Side-chain replacements in an antibody Fv directed at a MarR family regulator

The starting design is an antibody Fv modelled against a MarR family transcriptional regulator from Acetobacteraceae, whose sequence here may represent a single domain. All structures and binding outcomes are computational estimates, and none has been measured.

Target sequence: MTPEPDLRACFGFRTRRAMRALTRHYERHLAPTGLKPTQFSVLAALRLRKHRDLTHLAELLGLERTSLLRALATLAAAGLLAPDNALTRQGEARFAAALPLWQAAQDAVAAELGEQAQAITILEQLGERLGRPARA

Starting design: VH: QVQLLESGGGLVQPGRSLRLSCAASGFKLSVHTMHWVRQPPGKGLEWVSGSSWYRGTTVYADSVKGRFTISRDSAKNSLHLQMNSLRVEDTALYYCAKFDYLPLTPDMSLQWVAIWGQGTMVTVSS VL: AIRMTQSPSSLSASVGDRVTITCRASQSIEKLLNWYQQKPGKAPNLLIYASSLLASGVPSRFSGSGSGTDFTLTISSLQPEDFATYYCQQSYDGIVTFGGGTKVEIK

This is the structural model for those sequences.
Amino acid sequence: MTPEPDLRACFGFRTRRAMRALTRHYERHLAPTGLKPTQFSVLAALRLRKHRDLTHLAELLGLERTSLLRALATLAAAGLLAPDNALTRQGEARFAAALPLWQAAQDAVAAELGEQAQAITILEQLGERLGRPARA
Amino acid sequence: QVQLLESGGGLVQPGRSLRLSCAASGFKLSVHTMHWVRQPPGKGLEWVSGSSWYRGTTVYADSVKGRFTISRDSAKNSLHLQMNSLRVEDTALYYCAKFDYLPLTPDMSLQWVAIWGQGTMVTVSS
Amino acid sequence: AIRMTQSPSSLSASVGDRVTITCRASQSIEKLLNWYQQKPGKAPNLLIYASSLLASGVPSRFSGSGSGTDFTLTISSLQPEDFATYYCQQSYDGIVTFGGGTKVEIK
């Protein structure tokens, strides 16, 4: 009998568990604003960054285009975006309220991990290397 | 609770060297973006150098590039500035600064100073 | 490097006055512009980040506006504790640049 591979050594399994834990962590910190972490990132990019079009915005955020469109529709329905995707006065206020909460969430992760927070560079390398458009 | 304390300033002749230190307490500087900012007596703020925790990236103002070196000591939880070939125009109060940031894209972030130290005075004079 | 030009370099004003300070960048920095207040003998404090967002604990008489190259800090009704030097700051290109400062003095 050959032993089964250790399924816990799967990069996808480990990454999904870590992603869920981090998502819940940011959600708890953002809860007073009612924003999901992705919605906050979209508001931040629209407020602070120039982009050519929605495809470029999705690339900047690391989102699939359909996920970006859903987030934009949700934010618009909540009165946070105008039809041209500019932040409304309510959107500006919501972003301003969320930013310090996001910062606290970020700082809490860094404090919890200490020196191990440097592992974020490994996540960046995975995203860059595996997320590239196909070449050959 | 959170503090930055600079040291190592003093009077030095042109062409000589000094090493500034910044002791951080209440947080681990190894996971934060840290900068040196100086202020000549009676004048405005001037950014000197920055160190990102994330990739070990260092950047320098043109006026100090090649002469100053920013570094970190994780064991001592301290930031350092090695200042070589000092000039009279390097005379200033040197602040250690912890920057907070909001990453916007992989190549860009909004950065602002969250915490300033008290400063350490460097006087370069014959 | 991006140059930041503040004006005026100094001004005199009375308690209750509306004060306006400008900062011009040598190229577009979008909305990535912060404002600081510095009192004599003290380190600066953040007032405004991202052009118009008030930092925690900053009174609502402070406001910021602008995008691209032209930015404004406004104090709607000057208070005695507002006599200080004000600096703008950008980090758009990964290099940090401060404006030259605006000293607000008692008339």
């Amino acid at each position: 009998m050959t032993p089964e591979p250790d399924l816990r050594a799967c990069f996808g399994f480990r990454t999904r568990r870590a992603m869920r834990a981090l998502t819940r962590h940011y959600e708890r910190h953002l809860a007073p604003t009612g924003l999901k972490p992705t919605q906050f990132s979209v508001l931040a990019a629209l407020r602070l960054r120039k982009h050519r079009d929605l495809t470029h915005l999705a690339e900047l955020l690391g989102l699939e285009r359909t996920s970006l469109l859903r987030a934009l529709a949700t934010l618009a329905a909540a009165g946070l975006l105008a039809p041209d995707n500019a932040l409304t006065r309510q959107g500006e206020a919501r972003f301003a309220a969320a930013l310090p909460l996001w910062q606290a969430a970020q700082d809490a992760v860094a404090a919890e991990l200490g020196e191990q927070a440097q592992a974020i560079t490994i996540l960046e390398q995975l995203g860059e290397r595996l997320g590239r458009p196909a070449r050959a | 609770q959170v503090q930055l304390l600079e040291s190592g300033g003093g009077l030095v002749q042109p062409g000589r060297s000094l090493r500034l230190s910044c002791a951080a307490s209440g947080f681990k500087l190894s996971v934060h973006t840290m900068h040196w900012v100086r202020q000549p007596p009676g004048k405005g703020l001037e950014w000197v150098s920055g160190s990102s925790w994330y990739r070990g990236t260092t950047v320098y103002a043109d006026s100090v590039k090649g002469r100053f070196t920013i570094s970190r000591d994780s064991a001592k939880n301290s930031l350092h500035l090695q200042m070589n070939s000092l000039r009279v125009e390097d005379t200033a109060l040197y602040y250690c600064a912890k920057f907070d940031y909001l990453p916007l894209t992989p190549d860009m972030s909004l950065q602002w100073v969250a915490i300033w130290g008290q400063g350490t005075m460097v006087t370069v004079s014959s | 490097a991006i140059r930041m030009t503040q004006s005026p370099s100094s001004l005199s004003a009375s308690v209750g006055d509306r004060v306006t300070i400008t900062c011009r960048a040598s190229q577009s920095i979008e909305k990535l512009l912060n404002w600081y207040q510095q009192k004599p003998g003290k380190a600066p404090n953040l007032l405004i980040y991202a052009s118009s967002l008030l930092a925690s604990g900053v009174p609502s008489r402070f406001s910021g506006s602008g995008s691209g190259t032209d930015f404004t800090l406004t104090i709607s009704s000057l208070q005695p504790e507002d006599f200080a030097t004000y600096y703008c700051q950008q980090s758009y290109d990964g290099i940090v640049t401060f404006g030259g400062g605006t000293k607000v003095e008692i008339k």

Residues are numbered sequentially along each chain, without an antibody numbering scheme. The Fv sits on a largely helical surface. In CDR-H3, heavy-chain L102 rests against target F40, L99 and W102, and heavy-chain L104 against target L48 and R49. CDR-H1 and CDR-H2 cover the target from A110 to E124. Light-chain E30 forms a salt bridge with target R49, while CDR-L2 hydrogen-bonds to target R47 and lies against target F95 and A96. Each candidate is made from, and compared with, the best design so far, called the reference.

(1) Carrying heavy-chain L104->M + light-chain S52->R, the binder is predicted to interact with the target far more weakly than the reference does. In the reference, the leucine lies against target L48 and R49 and the serine hydrogen-bonds to target R47. The candidate cannot be placed reliably, so its contacts are unknown. An arginine beside target R47 could cause repulsion, but its effect cannot be separated from that of the methionine. The starting design remains the reference.

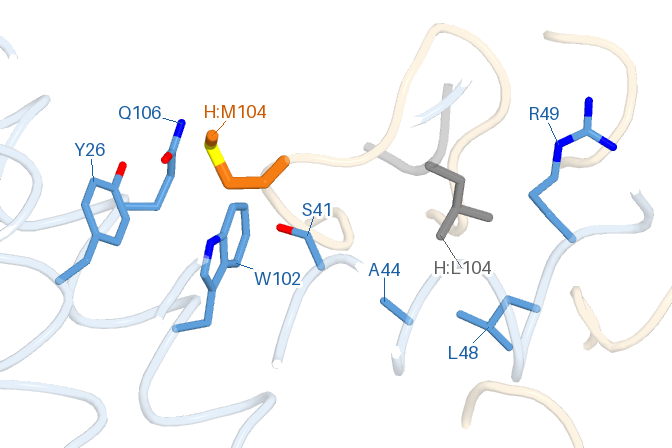
Heavy-chain L104->M, laid onto the earlier design's pose near target L48 and R49, with the old side chain gray, the new one orange and target residues blue. Dashes in these pictures mark polar contacts in a single prediction; the description keeps to bonds found in a majority of the models.

(2) With heavy-chain Y101->S + L102->M, predicted binding comes out about equal to that of the reference. Heavy-chain position 101 only grazes the target as either residue. The methionine keeps the leucine's contacts with target F40 and W102 and exchanges target L99 for A44, which suggests an even trade between similar hydrophobic side chains. Heavy-chain T105 loses target L60, and light-chain E30 no longer rests against target K50. Neither replacement is kept.

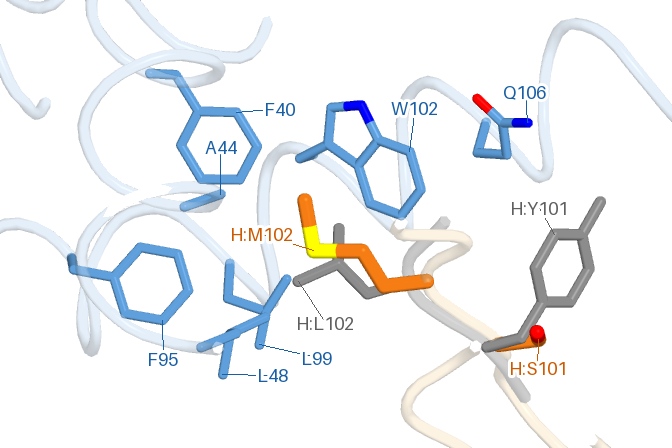
Heavy-chain Y101->S + L102->M, with target F40, A44, L99 and W102.

(3) Given heavy-chain D100->F + light-chain L53->F, predicted binding rises. The aspartate touches target Q103 but lies close to the like charge of target D107. Phenylalanine removes that pairing and also reaches target W102. The light-chain phenylalanine retains target F95 and A96 and extends to R47 and E92. Relieved repulsion and broader ring contacts plausibly outweigh the contacts that heavy-chain W53, L102 and T105 lose with target Q118, L99 and L60, respectively. Both replacements enter the reference.

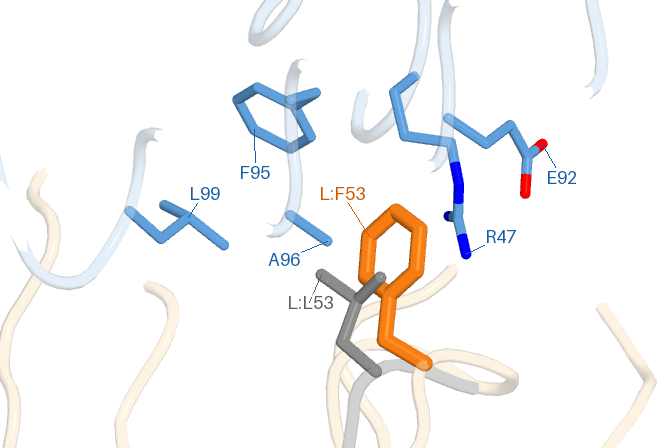
Light-chain L53->F, with target R47, E92, F95 and A96.

(4) The light-chain E30->Y + V96->Y variant shows essentially unchanged predicted binding. The glutamate's salt bridge to target R49 and hydrogen bond to the target K50 backbone give way to a tyrosine that lies along target L48 and R49 and hydrogen-bonds to the target L46 backbone. Light-chain position 96 makes no lasting contact either way. Heavy-chain L102 regains target L99, but heavy-chain F100 loses target W102 and heavy-chain L104 loses both its partners. Gains and losses appear to cancel, and the reference stands.

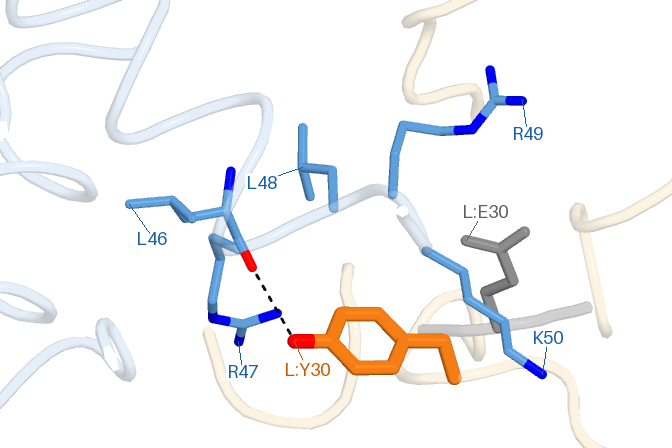
Light-chain E30->Y, with target L46, L48, R49 and K50.

(5) With heavy-chain V31->A + F100->D + Y101->R introduced, predicted affinity falls. The alanine still meets target A110, and the arginine, like the tyrosine, only brushes target W102 and Q103. The clearest change is the returning aspartate, which gives up target W102 and again places a negative charge near target D107. This is the likeliest cost, and new contacts from heavy-chain K28 and S30 to target G114 and E115 do not appear to offset it. The candidate is discarded.

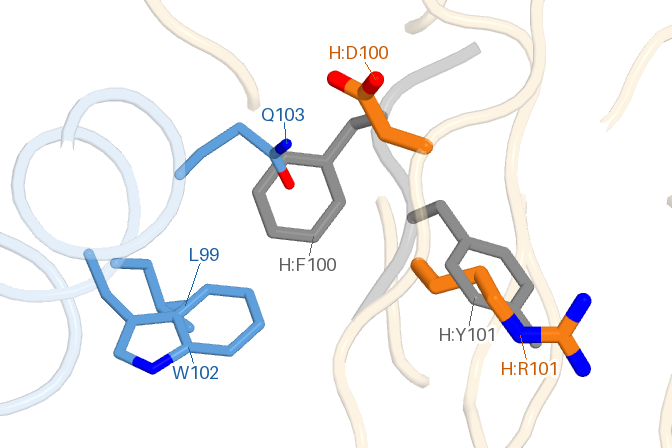
Heavy-chain F100->D + Y101->R, with target L99, W102 and Q103.

(6) Carrying heavy-chain R55->V + L104->Y + light-chain A50->K, the binder has a much weaker predicted interaction than the reference. No dependable pose emerges. In the reference, the arginine is peripheral, the leucine sits against target L48 and R49, and the alanine's backbone hydrogen-bonds to target R47. A bulky tyrosine might crowd this patch, and lysine would add positive charge beside target R47, but neither explanation is tested alone. None of the replacements is retained.

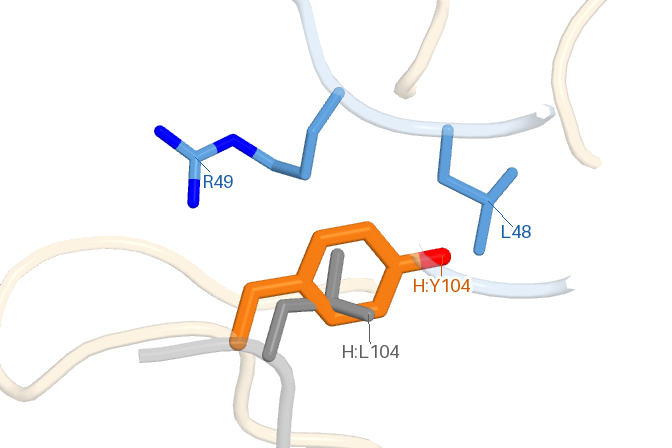
Heavy-chain L104->Y, laid onto the earlier design's pose beside target L48 and R49.

(7) With heavy-chain L102->F + T105->M, predicted binding comes out stronger than for the reference. The leucine at this stage contacts only target W102, whereas phenylalanine spans target F40, A44, L48, L99 and W102, apparently filling a hydrophobic pocket. The threonine scarcely reaches target R49, while the longer methionine lies against target R49 and L60. Either may contribute, and the pair is carried forward despite the loss of the salt bridge between light-chain E30 and target R49.

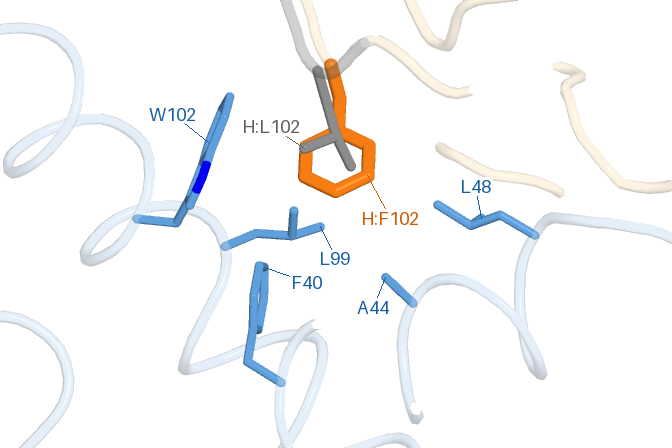
Heavy-chain L102->F among target F40, A44, L48, L99 and W102.

(8) Given heavy-chain Y101->S + M108->I + light-chain S51->V, predicted binding rises. The new serine, isoleucine and valine only skim target W102, R49 and R47, respectively, and the old residues are no more engaged, so direct contacts do not explain the gain. Nearby, light-chain E30 recovers its salt bridge with target R49 and light-chain K31 settles against target R47, which suggests an indirect adjustment of the loops. All three replacements pass into the reference.

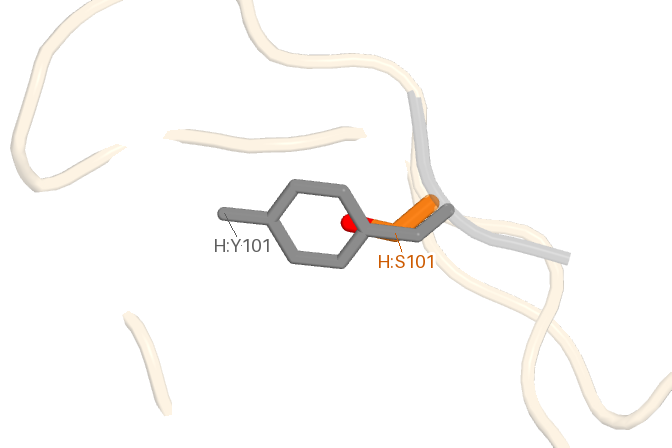
Heavy-chain Y101->S, with no target residue close enough to be drawn.

(9) The heavy-chain V31->I + F100->R variant shows poorer predicted binding. Isoleucine meets target A110 as valine does. Arginine keeps target Q103 and forms a salt bridge with target D107, but loses the phenylalanine's contact with target W102. Since candidate 5 also loses this contact with the opposite charge, the ring may matter more here than charge pairing, although both candidates also alter heavy-chain V31. The reference is unchanged.

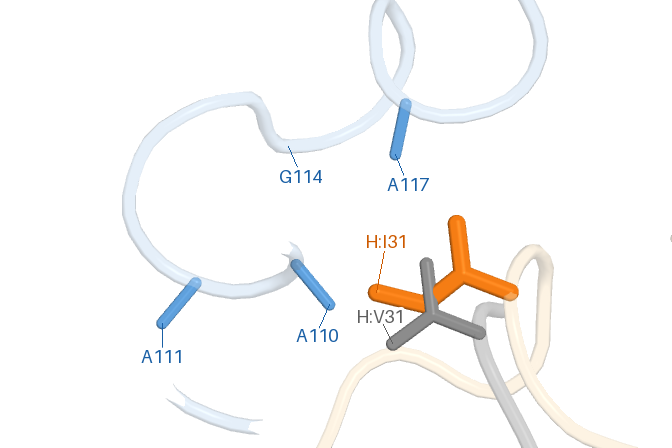
Heavy-chain V31->I, with target A110, A111, G114 and A117.

(10) With heavy-chain H32->Y + light-chain F53->Y introduced, predicted affinity holds about steady. The histidine hardly reaches target D107, whereas tyrosine contacts and hydrogen-bonds to it. The light-chain tyrosine preserves the phenylalanine's contacts and adds hydrogen bonds to target R47 and E92, while light-chain K31 slips off target R47. The new bonds may do little more than replace bonds to water. The pair is not adopted.

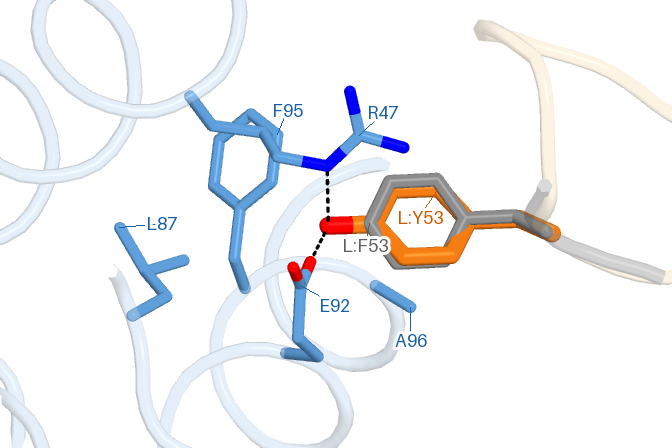
Light-chain F53->Y, with target R47, E92, F95 and A96.

(11) Carrying heavy-chain R55->D + F102->L + light-chain E30->Y, the binder is expected to interact more weakly than the reference. Heavy-chain R55 by now forms a salt bridge with target E124, which aspartate cannot make. Leucine retains only target F40 and W102 in the pocket. The tyrosine gains target L48 but gives up the salt bridge to target R49 and the hydrogen bond to the target K50 backbone. Because this tyrosine is tolerated in candidate 4, the heavy-chain changes are the likelier causes. The reference stays.

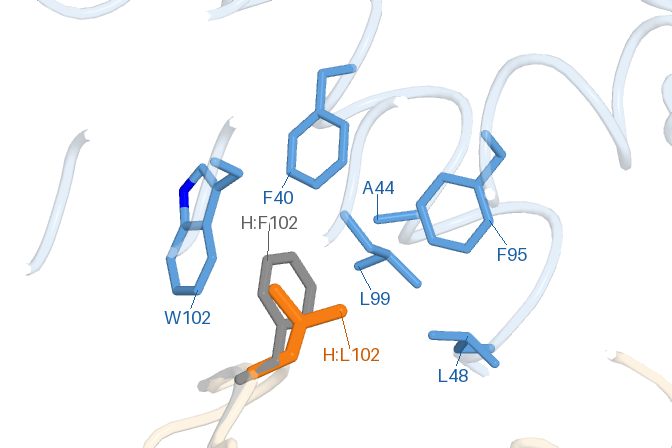
Heavy-chain F102->L, with target F40, A44, L48, L99 and W102.

(12) With heavy-chain F100->Y + F102->L, predicted binding comes out weaker than for the reference. Tyrosine keeps target Q103 but not W102, and leucine touches target W102 alone. Heavy-chain P103 also loses that tryptophan, while heavy-chain V31 gains target A117. The underfilled pocket offers a ready explanation, leaving the tyrosine's own effect uncertain. Both phenylalanines are retained.

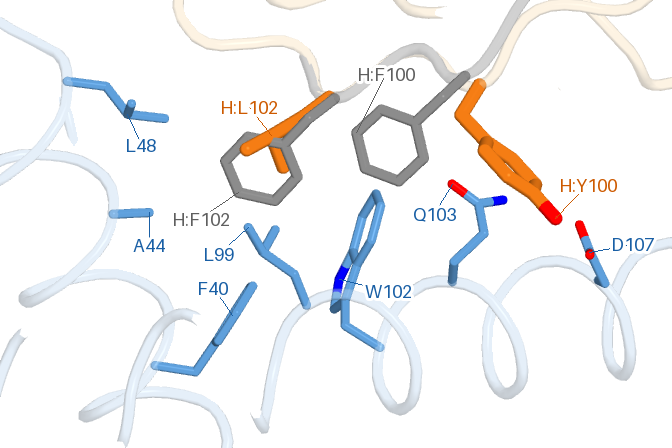
Heavy-chain F100->Y + F102->L, with target F40, L48, L99, W102 and Q103.

(13) Given heavy-chain L104->I + light-chain Y49->R, predicted binding drops. Isoleucine meets target L48 and R49 just as leucine does. The framework tyrosine lightly touches target A96 and L99, and the arginine only A96. These contacts do not account for the decline, though altered branching or a charge beside nonpolar surface could contribute. The candidate is set aside.

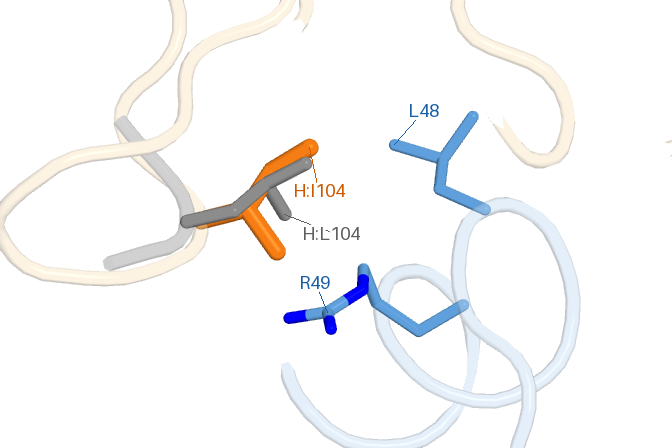
Heavy-chain L104->I beside target L48 and R49.

(14) The heavy-chain L110->V + light-chain A50->G variant shows far poorer predicted binding. Valine still contacts target L48, and glycine preserves the backbone hydrogen bond to target R47. Heavy-chain L104, however, loses target L48 and R49, while heavy-chain S30 gains a backbone hydrogen bond to target Q118. The smaller side chains may leave the loops less well supported, although the contacts only partly explain so large a decline. Neither replacement is kept.

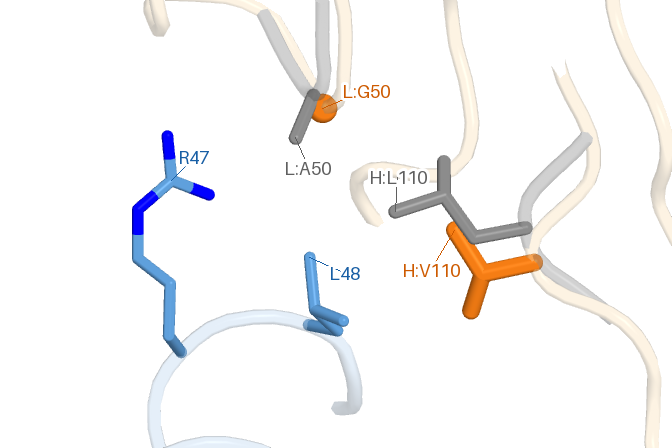
Heavy-chain L110->V + light-chain A50->G, with target R47 and L48.

(15) With heavy-chain F102->V + light-chain Y49->L introduced, predicted affinity falls. Of the pocket residues that phenylalanine spans, valine reaches only target W102. The light-chain leucine, like the tyrosine, is marginal at the interface. Heavy-chain F100 loses target W102 and heavy-chain L110 loses target L48, while light-chain F53 gains target L99. The result is consistent with a pocket that prefers a large side chain, and the reference stands.

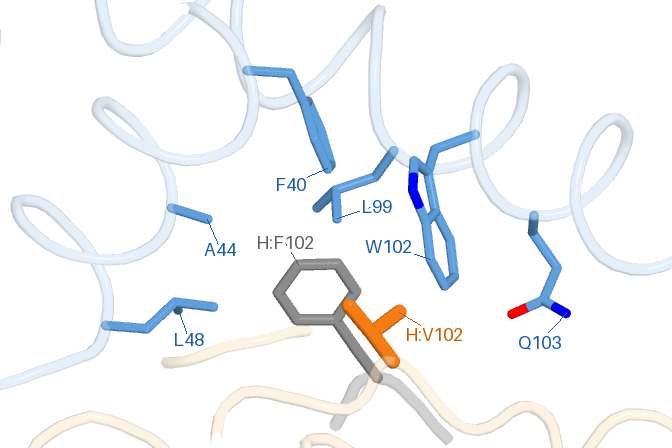
Heavy-chain F102->V, with target F40, A44, L48, L99 and W102.

The best design overall is candidate 8, which has a confidently modelled interface and is predicted to bind far better than the start. It carries heavy-chain D100->F + Y101->S + L102->F + T105->M + M108->I and light-chain S51->V + L53->F.

Final design: VH: QVQLLESGGGLVQPGRSLRLSCAASGFKLSVHTMHWVRQPPGKGLEWVSGSSWYRGTTVYADSVKGRFTISRDSAKNSLHLQMNSLRVEDTALYYCAKFFSFPLMPDISLQWVAIWGQGTMVTVSS VL: AIRMTQSPSSLSASVGDRVTITCRASQSIEKLLNWYQQKPGKAPNLLIYAVSFLASGVPSRFSGSGSGTDFTLTISSLQPEDFATYYCQQSYDGIVTFGGGTKVEIK

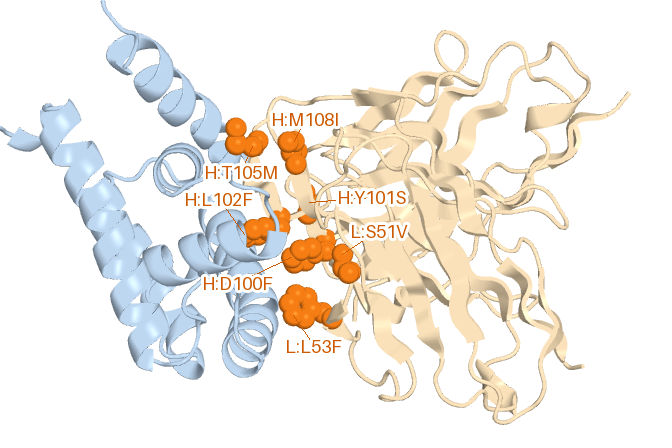
The whole final complex, with the target pale blue, the binder pale orange and side chains that differ from the start as orange spheres.

The predictions favor a hydrophobic, aromatic centre, with the caution that no replacement is tested alone. The best-supported preference is for phenylalanine at heavy-chain position 102, in the pocket formed by target F40, A44, L48, L99 and W102. Phenylalanine also suits heavy-chain position 100, against target W102 and Q103, and an aromatic ring suits light-chain position 53, across target R47, E92, F95 and A96. Around target R47 to R49, the predictions favor retaining heavy-chain L104 and L110 and light-chain A50 and S52. Heavy-chain V31, W53 and Y54 provide nonpolar cover for target A110 to I120, and heavy-chain R55 and light-chain E30 pair with target E124 and R49, although the glutamate appears replaceable.

The predictions disfavor smaller side chains in the pocket, either charge at heavy-chain position 100, and probably added positive charge beside target R47. Extra hydrogen bonds or salt bridges bring no assured gain on this surface, particularly where they cost an aromatic contact.